Charged and polar groups lie beside greasy side chains at this site on a Flavobacteriaceae thiol reductase thioredoxin. A binder, here a nanobody, has to cover the hydrocarbon while compensating the polar groups for the water it displaces.

Target, possibly one domain of the protein: MKSILVTVLFICSSMIFSQEFNKEITLENGKKFLLGKINLDGLNSEPYQAWFQQQHESYDVDETLIKVIKKPLKGHQIKLFLGTWCGDSKREVPRIIKILETANFPMKKLEIVALDRRKGLVKTSPTGEEQGLNIIKVPTIIFFKDGKEVNRIVESPIESLEEDTVQIVSGKPYTPNYATLSKTK

Starting nanobody: QVQLQESGGGLVQAGGSLRLSCTYSGQFASIEPMGWFRQAPGKERETVATIGIGGRSTQYADAVKGRFTISRDNAKDTVYLEMNSLKPEDTAVYYCASLYYSYNGYVPDNWGQGTQVTVSS

Co-folded model of the target and the binder:
């Protein structure tokens, strides 16, 4: 009985690792969304690939600004919060991914988290990655250096994803959208 | 921080042209958005034009659209304001400034000393 119990726990642990990414929720109306930790394989799968690939392919990256971004960006970690049901996320997320790829950002330093749309659960994850980060809009792109938040892009850029990123990763002053809302209790 | 020096101001007849230059010093000037501002006697300082870091994103005050052009050359650490079809109401002290981005607009960070532009009728 002890040997069988140990074997079952070992098998269950292995299966838990395979379930960690790209969880999908299907609503009663048949609409689907991703929830929790995701990766690019999830975004390149149906039904998300249509908007992801369209926006990713059509975005003209500012190569001049990529040259400025590339070196300082390497020292950062990025947390990207999105809703696969959100129009602003569908627009901006493929674009920021293309920017990071063009800048040769180490993609293992990018954490992507999909948030809920269901009533009472909006902008939450069941594993709680958003907790303590004041995620009030999606997408939210948070830049960290040495474990400390440097700044964030909230919902959309002020000027452009590249110009905003230059300011953030260079340590220049930058005031994100909704900054006054993030300061309330 | 960033130091800014305007040049190219002066007296010009209405309908004439003038080119303002702003040289900037400091390691960060090529990664800062820039702007031209002006202040006429008895009036508040107003935005004339702004330019993004890459030199492609530009904005203009309505009063100068089609007549003024902002540009930058980061190799020379210089931002320019090409002013054409000048009017007496363009008479002001023109200021160069470095900016940063905020949700409620571009915020001036560092200012030059200003250069006088006088347009006679």
């Amino acid at each position: 009985m002890k040997s069988i119990l140990v074997t079952v726990l070992f098998i269950c642990s292995s299966m838990i690792f395979s379930q960690e990414f790209n969880k999908e929720i299907t609503l009663e109306n048949g609409k689907k969304f991703l929830l929790g930790k995701i990766n690019l394989d999830g975004l390149n799968s149906e039904p998300y690939q249509a908007w992801f690939q369209q926006q990713h392919e059509s975005y003209d990256v500012d190569e001049t600004l990529i040259k400025v971004i590339k070196k300082p960006l390497k020292g950062h970690q990025i947390k990207l919060f999105l809703g696969t049901w959100c129009g602003d996320s569908k627009r901006e997320v493929p674009r920021i991914i293309k920017i990071l790829e063009t800048a040769n950002f180490p993609m293992k330093k990018l954490e992507i988290v999909a948030l809920d749309r269901r009533k009472g659960l909006v902008k939450t994850s069941p594993t709680g990655e958003e907790q303590g980060l004041n995620i009030i809009k999606v997408p939210t792109i948070i830049f960290f250096k040495d474990g400390k938040e440097v700044n964030r892009i909230v919902e959309s850029p002020i000027e452009s994803l590249e110009e905003d990123t230059v300011q953030i990763v260079s340590g220049k002053p930058y005031t994100p959208n909704y900054a006054t809302l993030s300061k309330t209790k | 921080q960033v130091q800014l020096q305007e040049s190219g101001g002066g007296l010009v007849q209405a309908g004439g042209s003038l080119r303002l230059s702003c040289t900037y010093s400091g390691q960060f000037a090529s990664i800062e958005p820039m702007g031209w501002f002006r202040q006429a006697p008895g009036k508040e300082r107003e935005t004339v034009a702004t330019i993004g870091i890459g030199g492609r994103s530009t904005q203009y005050a309505d009063a100068v659209k089609g007549r003024f052009t902002i540009s930058r050359d980061n190799a020379k650490d210089t931002v320019y304001l090409e002013m054409n079809s000048l009017k007496p109401e363009d008479t002001a002290v023109y200021y160069c400034a470095s900016l940063y981005y905020s949700y409620n607009g571009y915020v001036p960070d560092n200012w030059g000393q200003g250069t006088q532009v006088t347009v006679s009728s």

Numbering runs sequentially along each chain, without an antibody scheme. All structures and outcomes are computed, with each swap's effect inferred from a modelled interface and never measured. Every step alters the template, the best nanobody so far.

## Step 1

Which direction does affinity move with p.Phe28Gln?

Prediction: Sharply upward, and this becomes the template. In CDR1, Phe28 only grazes the target's Lys172, while glutamine grazes both Lys172 and Ser170. An amide may suit this polar edge better than a ring, but such light contacts hardly explain so large a gain.

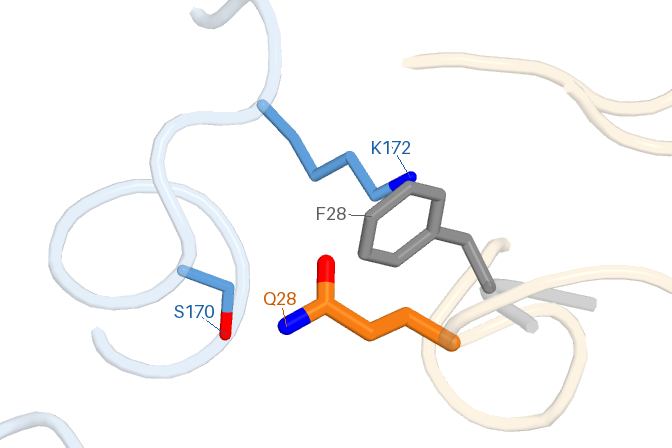
The p.Phe28Gln swap, with the old side chain gray, the new one orange, and the target's Ser170 and Lys172 blue. Throughout, dashed lines are the polar contacts of just the one model drawn; some don't hold up in repeat predictions, and the text doesn't count them.

## Step 2

Does the p.Ile53Leu variant hold the target more tightly?

Prediction: Seemingly not; its grip loosens, and isoleucine stays. Ile53, in CDR2, nestles against the target's helical Leu65, Glu163, Val166 and Gln167, with a backbone hydrogen bond to Glu163. Leucine keeps all but the Gln167 contact. The two are isomers, so shape probably matters here.

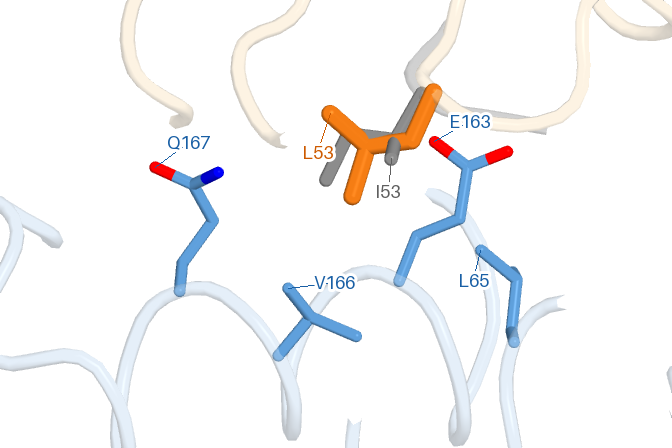
The p.Ile53Leu swap beside target Leu65, Glu163, Val166 and Gln167.

## Step 3

Would p.Gly54Ser hurt binding?

Prediction: No, likely no real effect, so the template stands. Serine preserves this CDR2 glycine's backbone hydrogen bond to target Glu163, bonds to Asp62 and rests against Leu65. The binder's Ile53 loses touch with Gln167, which may offset those additions.

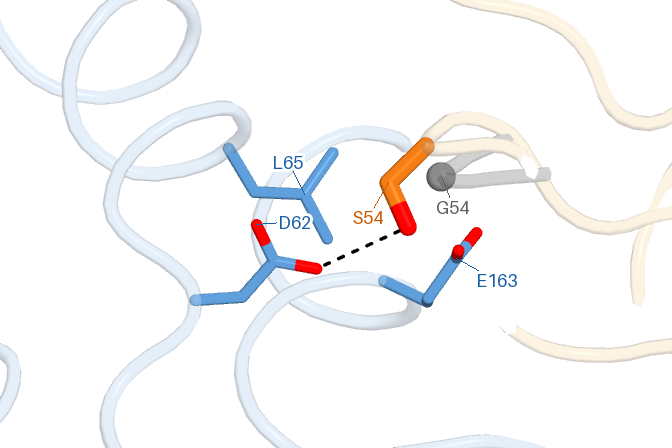
The p.Gly54Ser swap with target Asp62, Leu65 and Glu163.

## Step 4

Is p.Tyr106Arg an upgrade?

Prediction: Yes, an upgrade, and it joins the template. Tyr106, in CDR3, lies against target Glu159 and hydrogen-bonds to it. Arginine forms a salt bridge instead, plausibly a better match for the acid. Elsewhere, the binder's Gln27 gains a hydrogen bond to Lys172, while its Gly54 loses the one to Glu163.

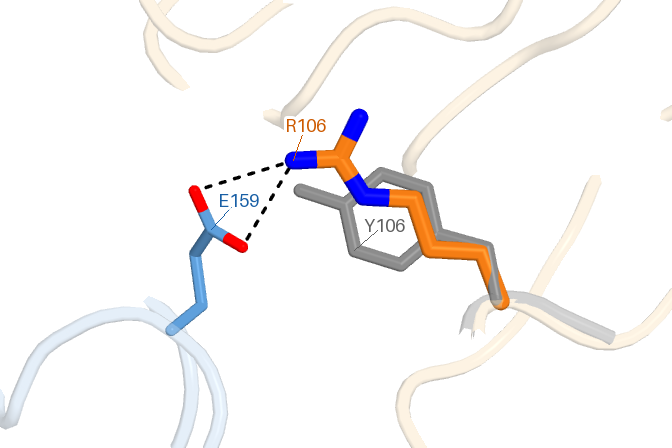
The p.Tyr106Arg swap next to target Glu159.

## Step 5

Which way does affinity move with p.Ile53Arg?

Prediction: Steeply downward, so the swap is dropped. Arginine retains contact with target Leu65 and Val166, adds a salt bridge to Glu163 and hydrogen-bonds to Gln167. However, the binder's Ile31 leaves Val166 and Lys172, and Gln27 loses its Lys172 bond. The long, charged side chain seems to disturb a fit that its new bonds cannot replace.

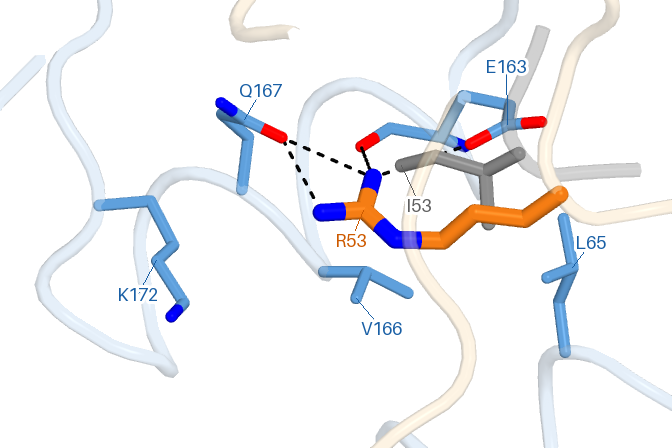
The p.Ile53Arg swap among target Leu65, Glu163, Val166, Gln167 and Lys172.

## Step 6

Does the p.Glu32Ser/p.Met34Ser variant hold on more tightly?

Prediction: Seemingly yes, and both CDR1 swaps carry forward. Glu32's salt bridge with target Lys172 gives way to a serine that just brushes Lys172 and Gln167. Neither residue at 34 makes lasting target contact. The binder's Gly54 regains its Glu163 bond, and Gln27 loses its Lys172 bond. These contacts leave the gain unexplained, and neither swap can be credited alone.

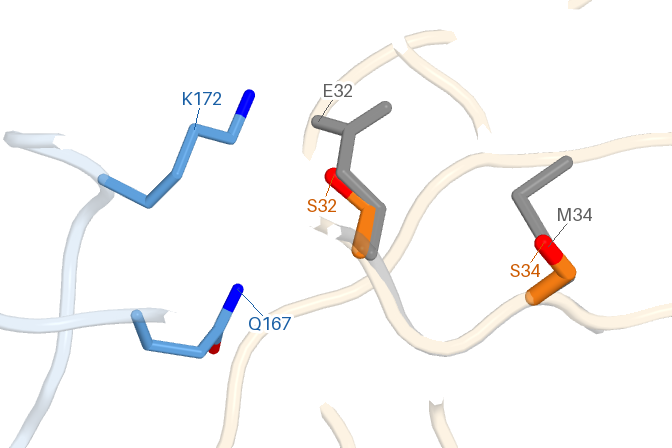
The p.Glu32Ser/p.Met34Ser swaps with target Gln167 and Lys172.

## Step 7

Would p.Tyr101Phe/p.Ser102Phe hurt binding?

Prediction: Yes, badly, and the template is unchanged. In CDR3, Tyr101 lies against target Ile158, Glu159, Glu163, Gln167 and Tyr174. It hydrogen-bonds to Glu163 and, through its backbone, to Gln167 and Thr175. Ser102 skims Ile158 and Thr175. The variant cannot be placed reliably, perhaps because of the missing hydroxyl at 101, the bulk at 102, or both.

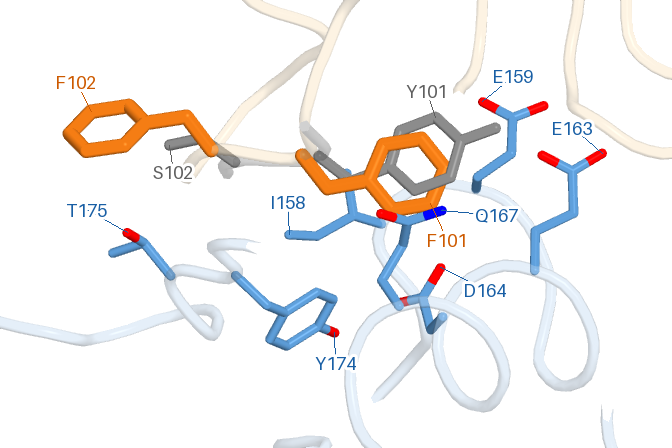
The p.Tyr101Phe/p.Ser102Phe swaps near target Ile158, Glu159, Glu163, Gln167, Tyr174 and Thr175.

## Step 8

Is p.Tyr103Phe an upgrade?

Prediction: No, more of a sidegrade, and tyrosine stays. Either ring at this CDR3 position rests on target Thr175 and Asn177, with a backbone-to-backbone hydrogen bond to Thr175. Phenylalanine also reaches Pro176. The hydroxyl appears dispensable.

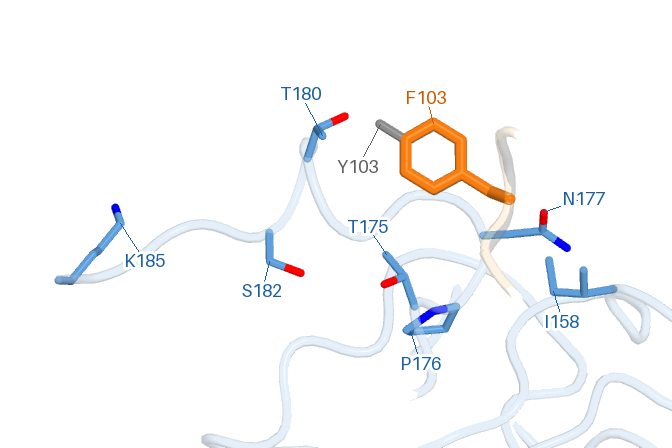
The p.Tyr103Phe swap along target Thr175, Pro176 and Asn177.

## Step 9

Which direction does affinity move with p.Tyr100Phe?

Prediction: Essentially nowhere, so the template stands. Both versions of this CDR3 residue lean on target Pro173. Aromatic faces pair well with proline, and the ring probably does the work.

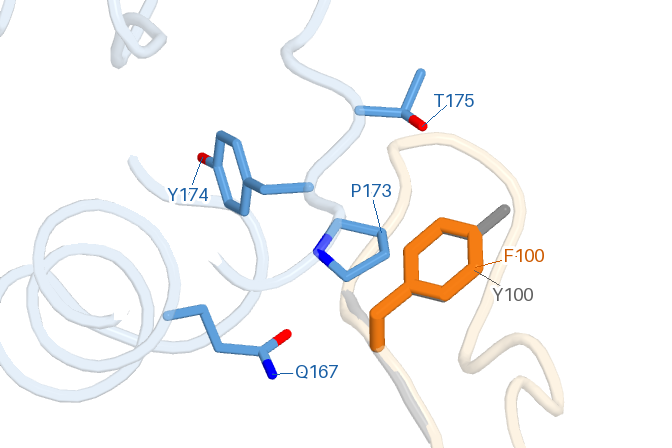
The p.Tyr100Phe swap with target Gln167, Pro173, Tyr174 and Thr175.

## Step 10

Does the p.Leu99Gly variant grip more tightly?

Prediction: Seemingly not; its grip loosens greatly, and leucine stays. Leu99 has only glancing contact with target Gln167, yet the variant has no dependable binding pose. Leucine may brace CDR3, which a flexible glycine could not do.

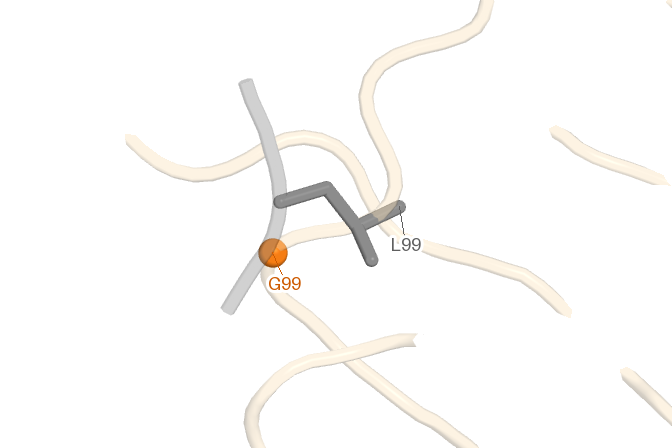
The p.Leu99Gly swap, with no target residue near enough to be drawn.

## Step 11

Would p.Ile53Tyr/p.Tyr100Lys hurt binding?

Prediction: Yes, severely, and neither swap is kept. In the template, Ile53 fits against target Leu65, Val166 and Gln167, and Tyr100 covers Pro173. The variant's placement is uncertain. Crowding at 53 and loss of the ring at 100 are both plausible causes.

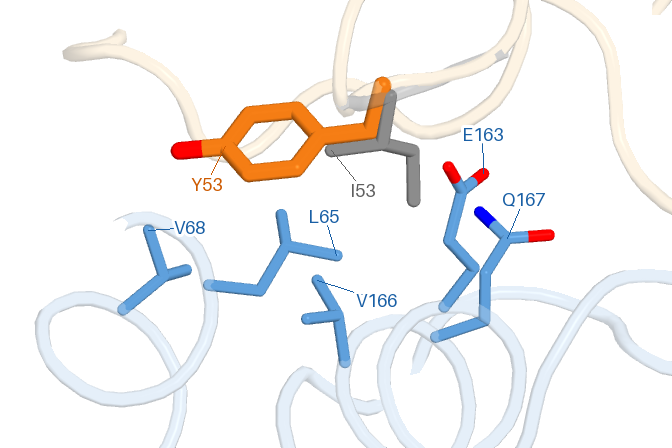
The p.Ile53Tyr swap laid onto the template's pose, near target Leu65, Val68, Glu163, Val166 and Gln167.

## Step 12

Is p.Ile53Ala an upgrade?

Prediction: No, a major downgrade, so it is discarded. Alanine keeps the backbone bond to target Glu163 but no longer reaches Leu65, Val166 or Gln167, and the binder's Ile31 also leaves Val166. With the leucine and arginine results, this suggests a patch that needs hydrocarbon of isoleucine's size and branching.

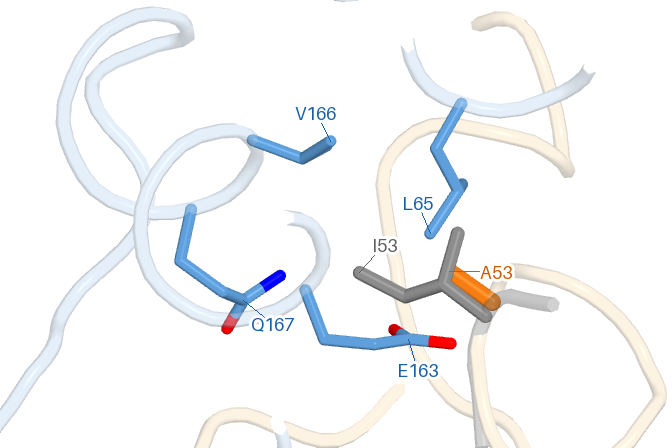
The p.Ile53Ala swap facing target Leu65, Glu163, Val166 and Gln167.

## Step 13

Which way does affinity move with p.Gly54His/p.Ser102Leu?

Prediction: Far downward, and the template stands. Gly54 bonds through its backbone to target Glu163, while Ser102 lightly meets Ile158 and Thr175. With both enlarged, no trustworthy pose emerges. Either position may be short of room.

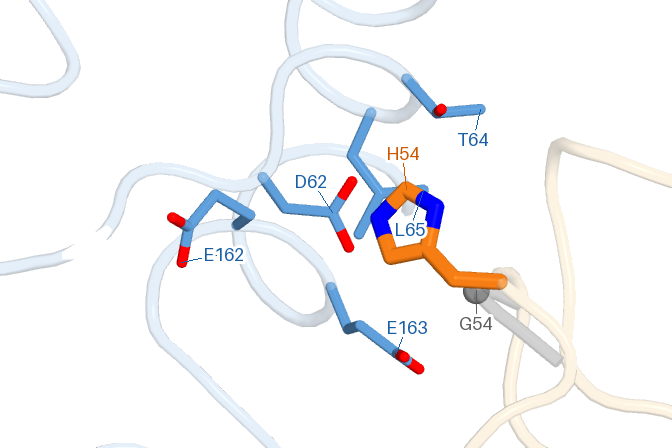
The p.Gly54His swap laid onto the template's pose, near target Asp62, Thr64, Leu65, Glu162 and Glu163.

## Step 14

Does the p.Tyr101Arg variant hold on more tightly?

Prediction: Seemingly not; its grip weakens drastically, and tyrosine stays. Arginine might in principle pair with target Glu159 or Glu163, but the variant finds no convincing pose. Charge apparently cannot replace a ring that lies against Ile158 and Tyr174 while hydrogen-bonding to Glu163.

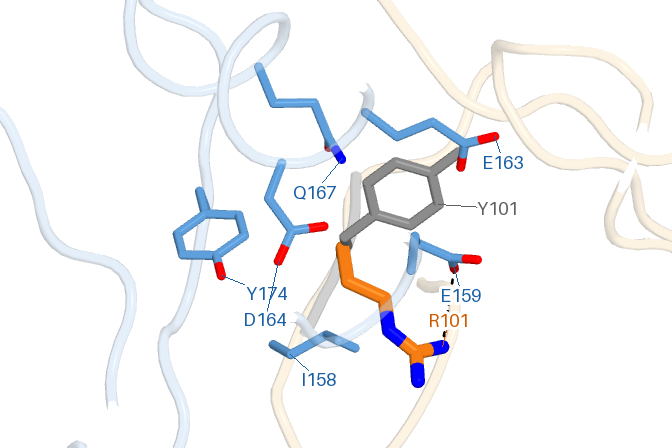
The p.Tyr101Arg swap among target Ile158, Glu159, Glu163, Asp164, Gln167 and Tyr174.

## Step 15

Would p.Pro33Leu/p.Asn110Asp hurt binding?

Prediction: Yes, considerably, so both are dropped. In CDR1, proline and leucine alike just graze target Gln167. In CDR3, Asn110's faint contact with Lys172 disappears despite aspartate's complementary charge. The binder's Ile31 loses its backbone bond to Gln167, though Gln28 gains a bond to Ser170's backbone. Proline may help shape CDR1, but the two effects cannot be separated.

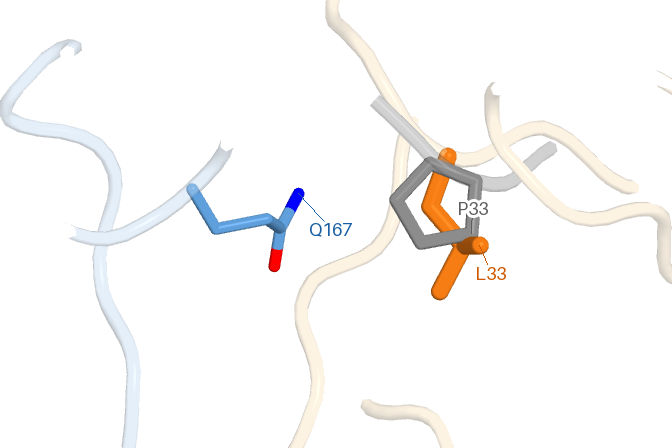
The p.Pro33Leu swap beside target Gln167.

## Step 16

Is p.Gly52Tyr an upgrade?

Prediction: No, a steep downgrade, and glycine stays. Gly52, in CDR2, scarcely meets target Glu163, whereas tyrosine presses against Glu159 and Glu163. The binder's Ile53 loses its backbone bond to Glu163, and Ile31 leaves Ser170 and Lys172, although Gln28 bonds to Ser170's backbone. The ring may wedge its neighbors out of position.

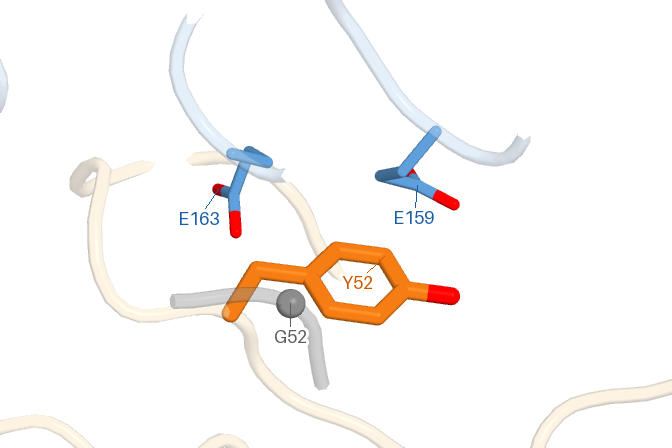
The p.Gly52Tyr swap against target Glu159 and Glu163.

## Step 17

Which direction does affinity move with p.Tyr101Lys?

Prediction: Sharply downward, leaving the template as it is. As with arginine, the variant cannot be positioned with any certainty. A slender, flexible cation probably cannot fill the ring's space between target Ile158, Gln167 and Tyr174, even with acids nearby.

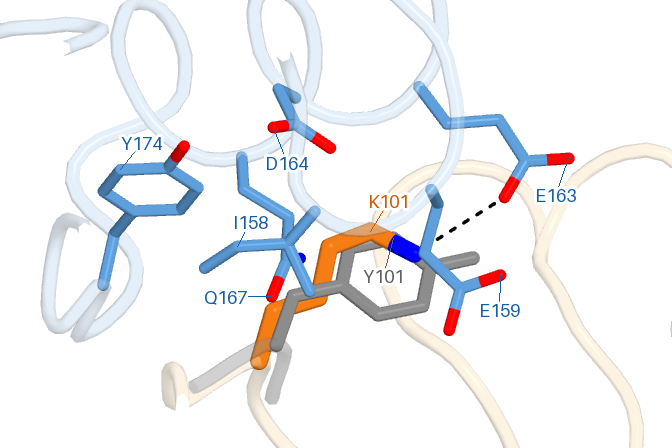
The p.Tyr101Lys swap among target Ile158, Glu159, Glu163, Asp164, Gln167 and Tyr174.

## Step 18

Does the p.Ser102Ala variant grip more tightly?

Prediction: Seemingly not; its grip stays similar, and serine is retained. Serine skims target Ile158 and Thr175, while alanine settles against Thr175. The hydroxyl looks unnecessary, and whether bulk alone is harmful here remains untested.

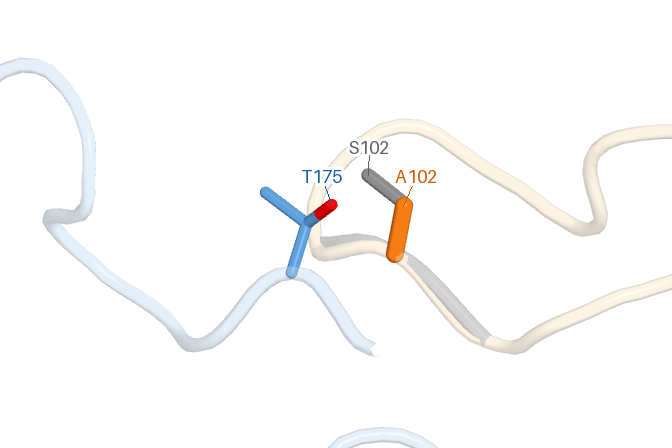
The p.Ser102Ala swap beside target Thr175.

## What the target asks of a binder

The best design is p.Phe28Gln/p.Glu32Ser/p.Met34Ser/p.Tyr106Arg. It is predicted to bind far better than the starting nanobody, with a confidently modelled interface.

Final nanobody: QVQLQESGGGLVQAGGSLRLSCTYSGQQASISPSGWFRQAPGKERETVATIGIGGRSTQYADAVKGRFTISRDNAKDTVYLEMNSLKPEDTAVYYCASLYYSYNGRVPDNWGQGTQVTVSS

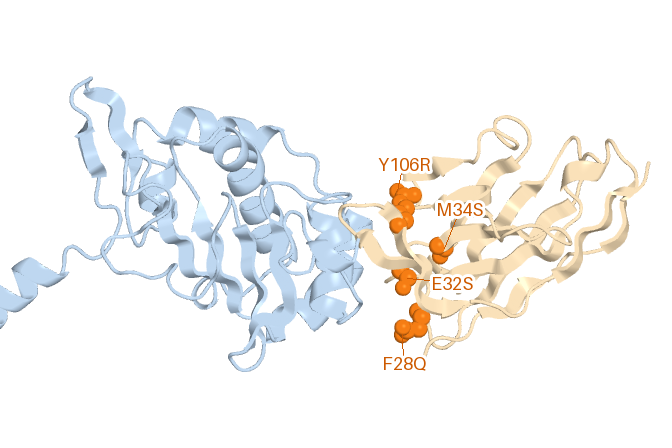
The whole final complex, with the target pale blue, the binder pale orange, and side chains that differ from the start as orange spheres.

The predictions favor an interface built on the binder's Ile53 and Tyr101. Isoleucine covers target Leu65 and Val166, while tyrosine combines broad ring contact with a hydrogen bond to Glu163. Aromatic residues at binder positions 100 and 103 lie along the target's Pro173 to Asn177 loop, where phenylalanine serves about as well as tyrosine. The binder's Ile31 adds contact with Val166, Ser170 and Lys172.

Around this core, the favored design matches charges. Its Arg106 pairs with target Glu159, Arg56 with Asp62, and Asp109 with Lys172, though only the first was tested by a swap. Glutamine is preferred to phenylalanine at binder position 28, and serines at 32 and 34 are favored as a pair.

The predictions also favor keeping the binder's Leu99 and Gly52, and small residues are the safer choice at 54 and 102. They argue against reshaping Ile53, putting a cation at 101, or adding contacts at the expense of the existing fit.